# Designing a minibinder for L-carnitine dehydrogenase

A tyrosine stands out from a strand of the target, L-carnitine dehydrogenase from Rhodobacterales. Beside it lie a strand edge open to backbone pairing and a helix bearing both nonpolar and acidic side chains. The binder is an 87-residue miniprotein. All structures and binding outcomes here come from computation, not experiment.

Target sequence: MTTAPIGGHDGPYPAPVRVDAQEVLPDWIDYNGHMNVGYYGLAFDRAIDQLFDQHIGNGEAYVRAAGQGLYVLQSHITFLSELLAGQSFDVAFHLIDHDLKRIHFWAELKVGTRICATQEVLAMNVDHGTKRSTVFPDWLQRRLAQMQADHDGLARPAGLGADLGIRRR

Starting binder: MIERKRKSEILNVKGQEIFIEAEAYIDDDGDVIVDMIITNEDGTMVHRYTKIGDPDLSFDENAQEYVSQIVDFYRKHPDAILKMFGR

Backbone model:
């Protein structure tokens, strides 16, 4: 029995997918006036939750209902310029690659047109009961295929790592 | 001058053990680079964080600052460590 998506849509998807803006809170800034590294991770995590809830349909409610979700194998966050308290930023997502069990995506955290940080993620679908990888349900494979097609025209991100991706024989 | 300094820490939060290692060095362009890698016990998960460091700090200070930031963050936000493993 396949659990239905919770949220999201069947496309076409914006290229890249941009999610709602967030604001840099004063508590995120350390005594040196720099944003603590953990809050960049938090900002990306919140943005990923929106991508999953609003565009794909595999967010937290789906994970609980289906008993399967994404396990992060690798990620790489790069910090390019500082954020200041009170600034509004948004995150845009590029789907780089996918297969039957894995997703590889790139995220850019921007203030206006300036990219302030990036995140590259490789994740694998895992059944929480067996703790083993499992293929994506058919609806998710179709949505990833549609997003991949919608994103084919995007330029390859300059900062994309050569070793963080789906390897095929 | 090409110099590398390393700082490491083991953190236990909400029953999760992670290994934190940060390294500071100068790249080919003359920028101080700080790389931090966080792994879980069985090595199945790798999170990397990279930034241009503070040239006014020593390499040891750059590496230690990064480790301290992530430790302080997870002490303030222990539930956030769950997102490190996935959704």
């Amino acid at each position: 029995m396949t659990t239905a998506p919770i949220g999201g849509h069947d496309g076409p998807y914006p290229a890249p997918v941009r999610v709602d803006a967030q604001e840099v809170l004063p508590d995120w800034i350390d005594y040196n006036g720099h944003m603590n590294v953990g809050y960049y991770g938090l900002a990306f995590d919140r943005a990923i939750d929106q991508l999953f809830d609003q565009h794909i349909g595999n967010g937290e409610a789906y994970v609980r209902a289906a008993g399967q979700g994404l396990y992060v194998l690798q990620s790489h966050i790069t910090f390019l310029s500082e954020l200041l308290a009170g600034q509004s930023f948004d995150v845009a997502f590029h789907l780089i690659d996918h297969d039957l069990k894995r997703i590889h995506f790139w995220a850019e955290l921007k203030v206006g047109t300036r990219i302030c940080a990036t995140q590259e993620v490789l994740a694998m679908n895992v059944d929480h009961g067996t703790k083993r990888s499992t293929v994506f349900p058919d609806w998710l494979q179709r949505r990833l295929a549609q997003m991949q097609a919608d994103h084919d025209g995007l330029a390859r991100p300059a900062g994309l790592g050569a070793d963080l991706g789906i390897r095929r024989r | 001058m090409i110099e590398r300094k390393r700082k490491s820490e083991i953190l236990n939060v909400k029953g999760q053990e992670i290994f934190i290692e940060a390294e500071a060095y100068i790249d080919d362009d003359g920028d101080v680079i700080v790389d931090m890698i966080i792994t879980n016990e069985d090595g199945t998960m790798v999170h990397r964080y990279t930034k241009i460091g503070d040239p006014d700090l020593s390499f040891d200070e750059n590496a230690q600052e990064y480790v301290s930031q992530i430790v302080d963050f997870y002490r303030k936000h222990p539930d956030a460590i769950l997102k490190m493993f996935g959704r």

Each variant changes the binder and is compared with the baseline, the best design so far.

## 1. G86N

What is the predicted binding outcome of G86N?

Result: No meaningful shift. The loop glycine only grazes target L70, Y71 and V72. Asparagine rests against Y71, but without a clear benefit, so the start remains the baseline.

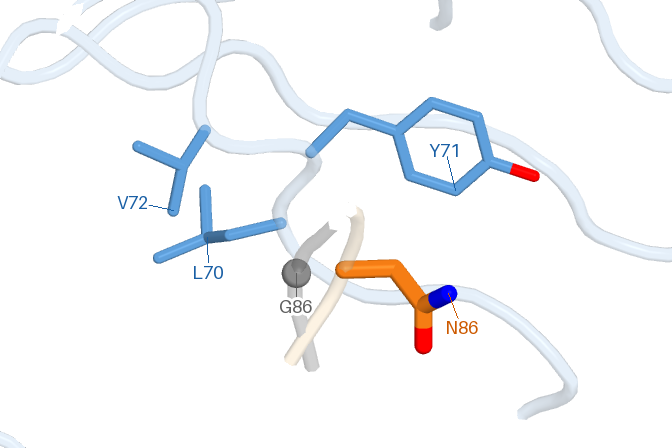
G86N beside target L70, Y71 and V72, with the old residue in gray, the new in orange and the target's residues in blue. Each close-up shows one of several predicted models, with close polar atoms joined by dashes; the text counts only contacts that most of the models share.

## 2. F73V

Which way, if any, does F73V move predicted binding?

Result: Neither way. On helix 1, valine keeps the phenylalanine's contacts with target G38 and Y39 and adds N36, suggesting that a ring is optional here.

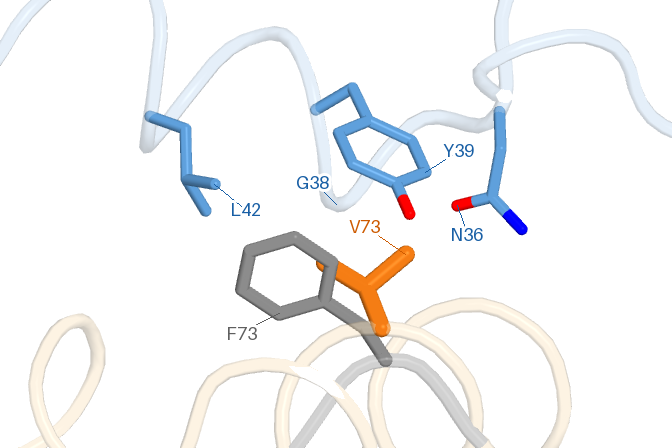
F73V with target N36, G38, Y39 and L42.

## 3. T50I

Does T50I damage modelled binding?

Result: It doesn't; binding is stable. This strand 4 residue loses its hydrogen bond to target H76 but still lies against it and pairs with the backbone of I77 and F79. The hydroxyl appears dispensable.

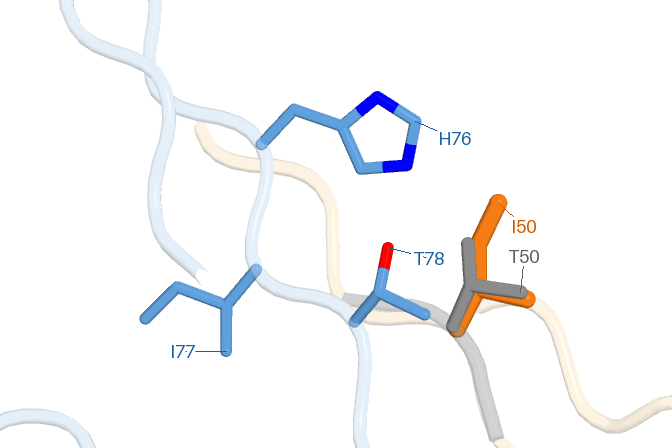
T50I with target H76, I77 and T78.

## 4. H47K

Is the H47K variant predicted to bind more strongly than the baseline?

Result: No, about equally. The strand 4 histidine touches target V72 and hydrogen-bonds to S75, while lysine only skims S75 and Q119. Those histidine contacts seem to contribute little.

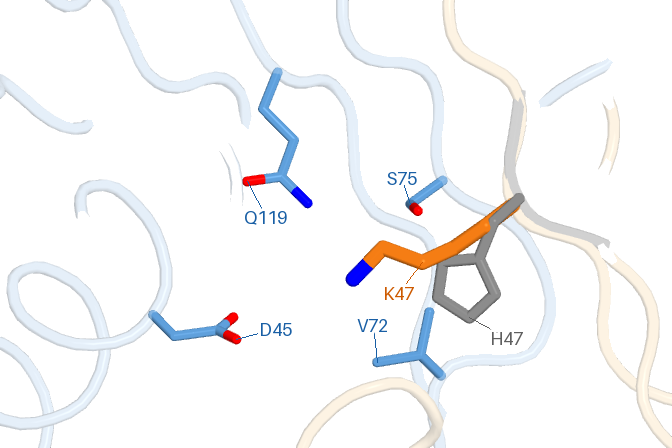
H47K with target D45, V72, S75 and Q119.

## 5. K83Y

Is K83Y expected to make the binder stickier?

Result: No, likely unchanged. On helix 2, tyrosine stays against target D45 and replaces the salt bridge to D49 with a hydrogen bond, apparently an even trade.

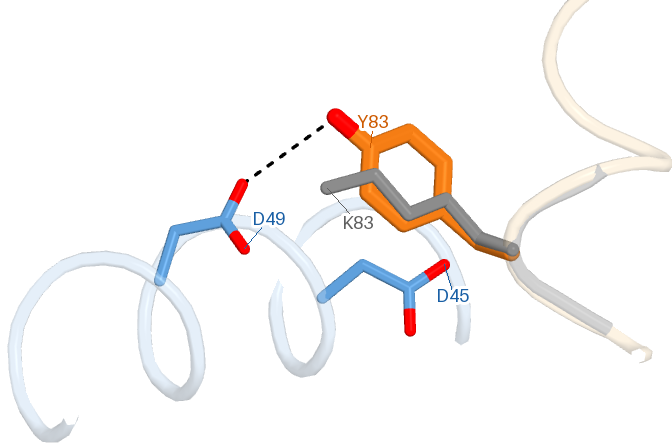
K83Y with target D45 and D49.

## 6. E65F and G86N

What is the predicted outcome of combining E65F and G86N?

Result: An improvement, and both changes enter the baseline. Phenylalanine removes a negative charge on helix 1 near target D30, while binder N86 meets target Y71. Binder K51 also gains a salt bridge to target E82. Since G86N alone is neutral and F65 hardly touches the target, relief of charge repulsion is a plausible cause.

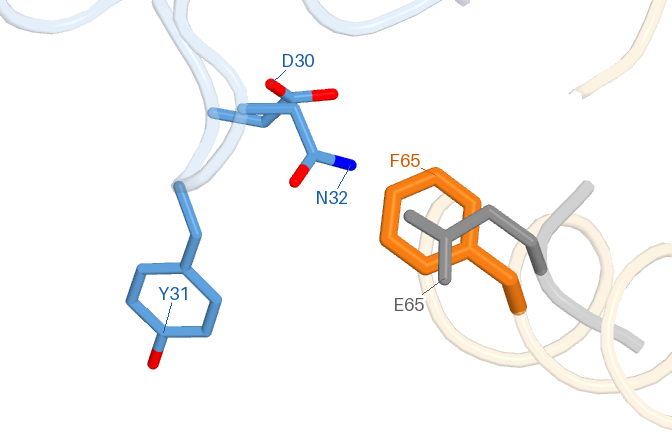
E65F with target D30, Y31 and N32.

## 7. R48A and Y49V

In which direction, if any, do R48A and Y49V shift computed binding?

Result: No directional change. On strand 4, alanine preserves the backbone bonds to target S75 and I77, and valine still touches I77 and F79. Smaller side chains seem adequate, but the baseline stays.

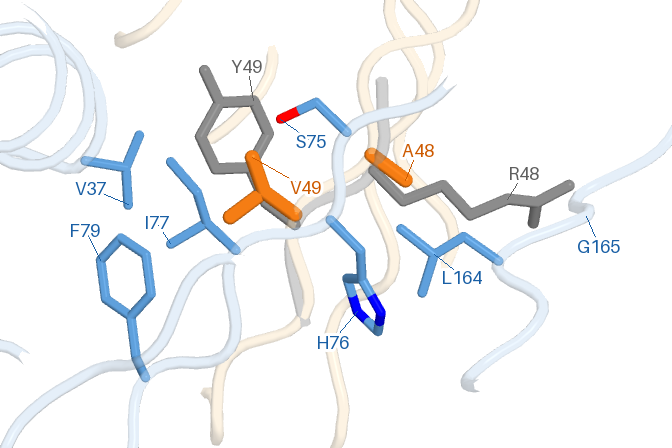
R48A and Y49V with target residues including S75, H76, I77 and F79.

## 8. K76W

Does K76W harm predicted binding?

Result: It doesn't; binding holds steady. The helix 1 lysine only brushes target Y39, and tryptophan finds no lasting partner, so its bulk seems to go unused.

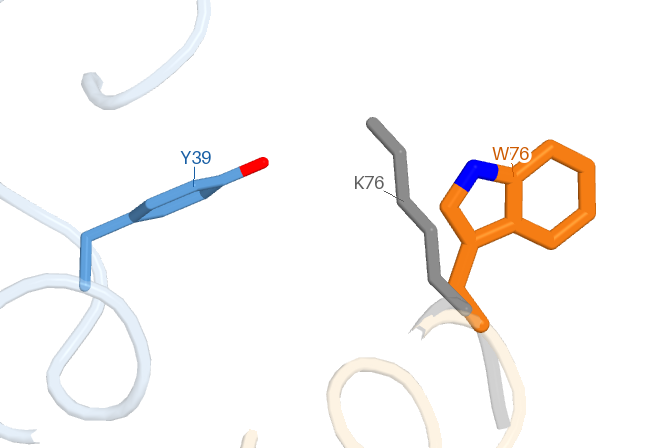
K76W with target Y39.

## 9. K51T and R87A

Do K51T and R87A give a stronger predicted binder than the baseline?

Result: No, a weaker one. In the terminal loop, alanine gives up arginine's salt bridges to target D45 and D49, its packing against I48, F52 and V72, and its backbone pairing with L70. On strand 4, threonine keeps target F79 but loses V37 and the E82 salt bridge. Either change, or both, could be responsible, and neither is kept.

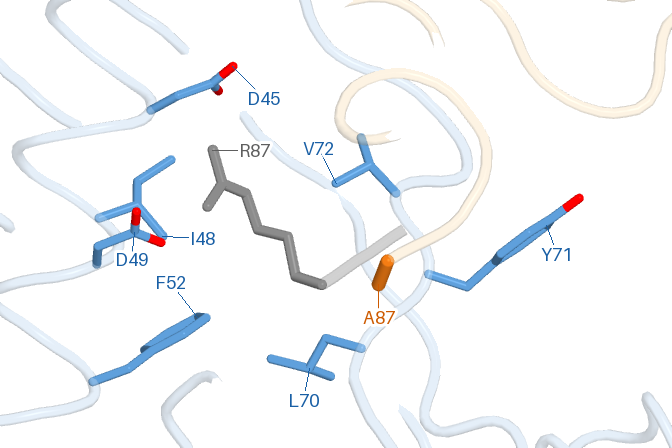
R87A with target D45, I48, D49, F52, L70, Y71 and V72.

## 10. V46I and F65M

Are V46I and F65M expected to make the binder stickier?

Result: No, likely unchanged. Isoleucine maintains strand 4's backbone bonds to target L73 and S75. Methionine loses the faint contacts with target D30 and N32, which fits the idea that position 65 mainly needs to avoid a negative charge.

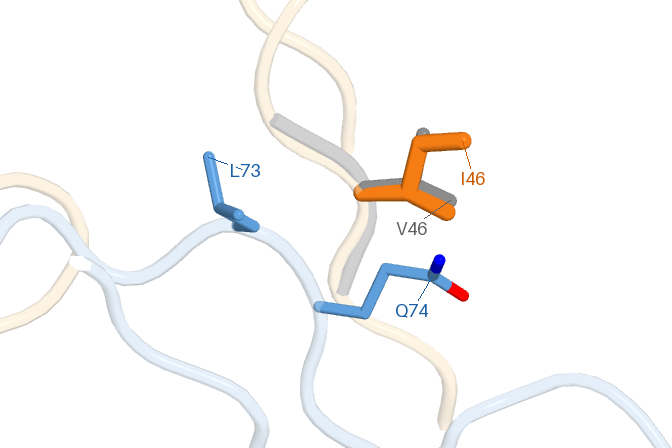
V46I with target L73 and Q74.

## 11. E23M

What does E23M do to modelled binding?

Result: Nothing meaningful. Neither glutamate nor methionine at this strand 2 position stays in touch with the target.

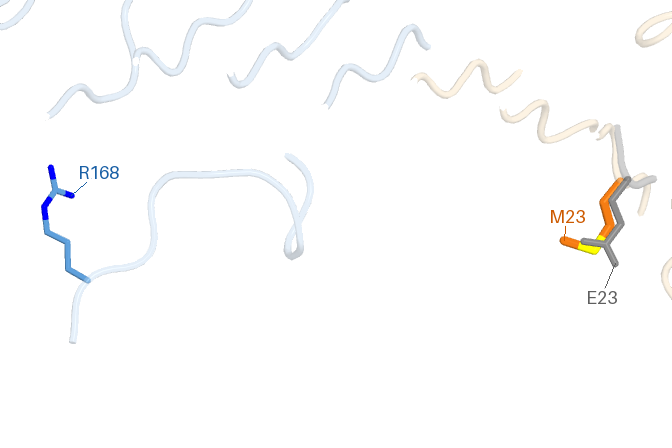
E23M with target R168.

## 12. N86F

Which way, if any, does N86F move predicted binding?

Result: Upward; binding improves, and F86 joins the baseline. Both loop residues lie against target Y71, but a nonpolar aromatic ring may match the tyrosine's face better than a small polar amide does.

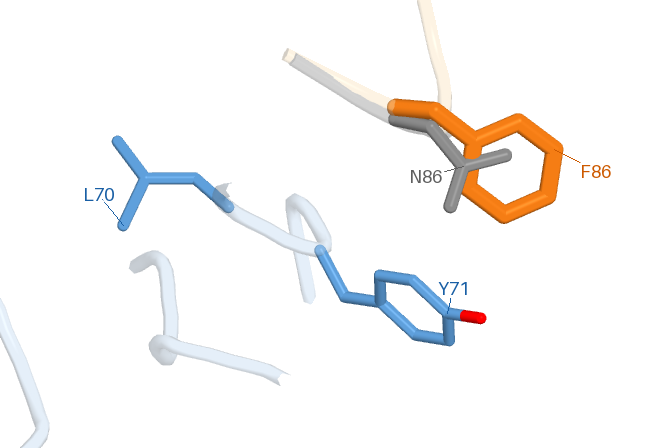
N86F with target L70 and Y71.

## 13. Y49R

Does Y49R damage computed binding?

Result: It doesn't; binding improves, and R49 is carried forward. The strand 4 tyrosine touches target I77 and F79, whereas arginine keeps only F79. The contacts do not explain the gain.

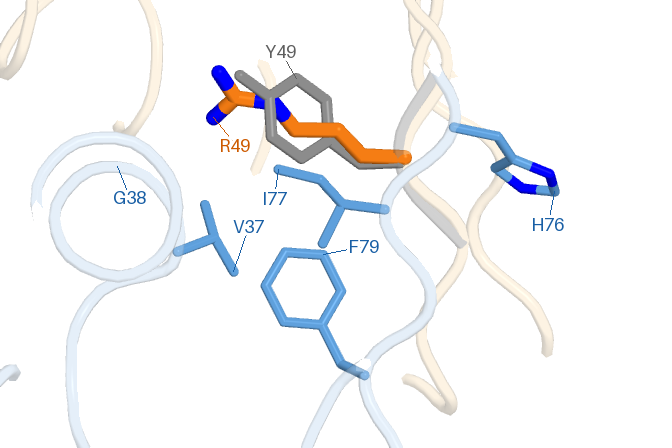
Y49R with target V37, G38, H76, I77 and F79.

## 14. M45S and F86N

Is the variant with M45S and F86N predicted to bind more strongly than the baseline?

Result: No, about equally, so neither change is kept. Asparagine largely lets go of target Y71. On strand 4, serine retains methionine's contact with that tyrosine and adds a hydrogen bond to the target V72 backbone. Binder N40 and T44 also reach the tyrosine, so gains may offset the loss.

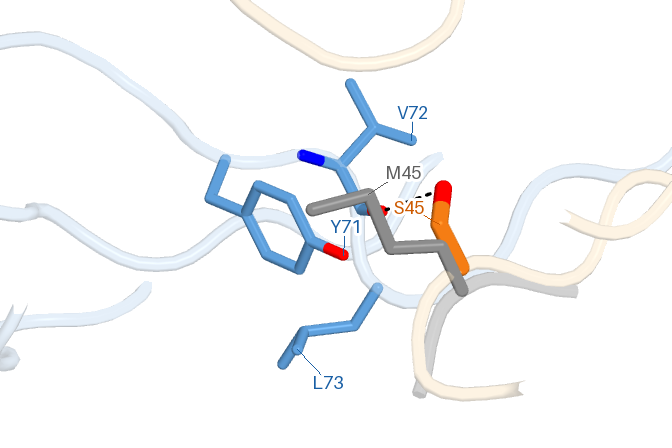
M45S with target Y71, V72 and L73.

## 15. R48M

Is R48M expected to make the binder stickier?

Result: No, likely far less sticky. Position 48 loses its backbone bonds to target S75 and I77 and leans on I77 and F79 instead. Binder V46 comes unpaired from target L73 and S75, and binder H47 takes over the pairing with S75. Strand 4 appears to slip out of register. Alanine is tolerated here in variant 7, so the loss of arginine alone is an unlikely explanation.

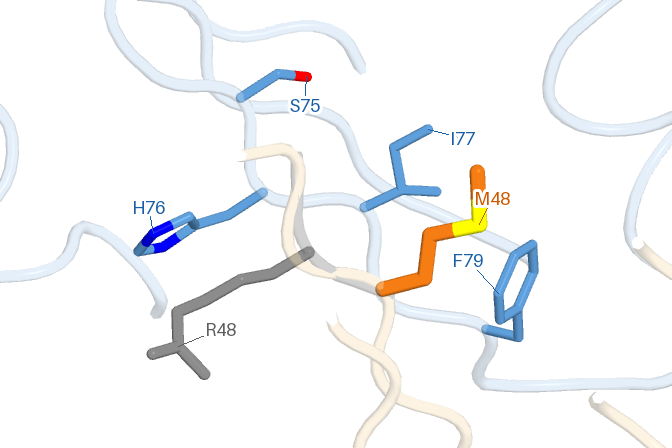
R48M with target S75, H76, I77 and F79.

## 16. F73L

What is the predicted binding outcome of F73L?

Result: No meaningful shift. Leucine loses target L42 but still covers G38 and Y39. As with valine, a smaller nonpolar residue seems sufficient on this part of helix 1.

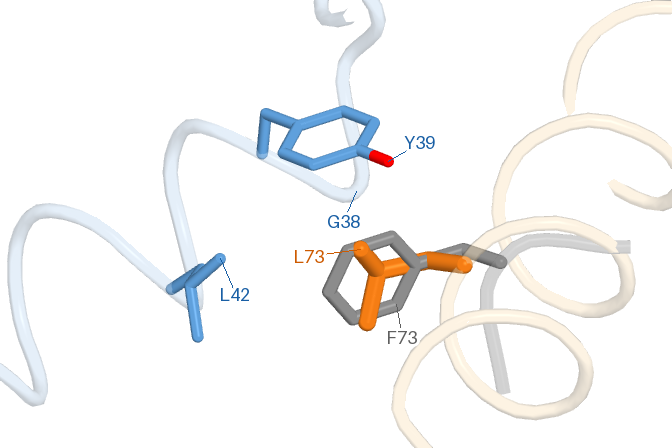
F73L with target G38, Y39 and L42.

## 17. F65E and F86W

In which direction, if any, do F65E and F86W shift modelled binding?

Result: Sharply downward, and the baseline stands. Glutamate gives up the contact F65 now makes with target Y31, and binder K51 loses target V37 and E82. Tryptophan extends beyond target Y71 to L70 and V126. The restored charge may be unfavorable or the larger ring awkward, but their effects cannot be separated.

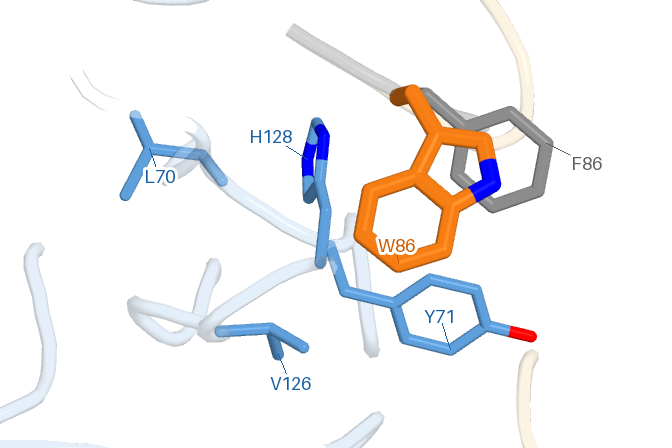
F86W with target L70, Y71, V126 and H128.

## The best design

Variant 13 is the best overall. It differs from the start by Y49R, E65F and G86F, and its predicted binding is far better, with a confidently modelled interface.

Final binder: MIERKRKSEILNVKGQEIFIEAEAYIDDDGDVIVDMIITNEDGTMVHRRTKIGDPDLSFDENAQFYVSQIVDFYRKHPDAILKMFFR

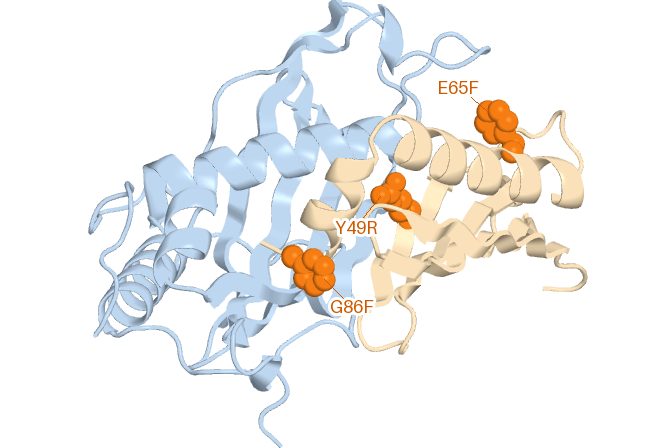
The final complex, with the target in pale blue, the binder in pale orange and side chains that differ from the start as orange spheres.

## What this target wants

The predictions favor a binder strand whose positions 46, 48 and 50 pair in register with the target backbone from L73 to F79. Several side chains along it can vary, though arginine is preferred to tyrosine at 49.

Around that strand, they favor phenylalanine at binder position 86 against target Y71, an uncharged residue such as phenylalanine or methionine at 65 near target D30, and a nonpolar residue at 73 over target G38 and Y39. Binder K51 and R87 supply positive charge, the former for target E82 and the latter for D45 and D49.

The models argue against methionine at binder position 48, losing K51 and R87 together, and combining glutamate at 65 with tryptophan at 86.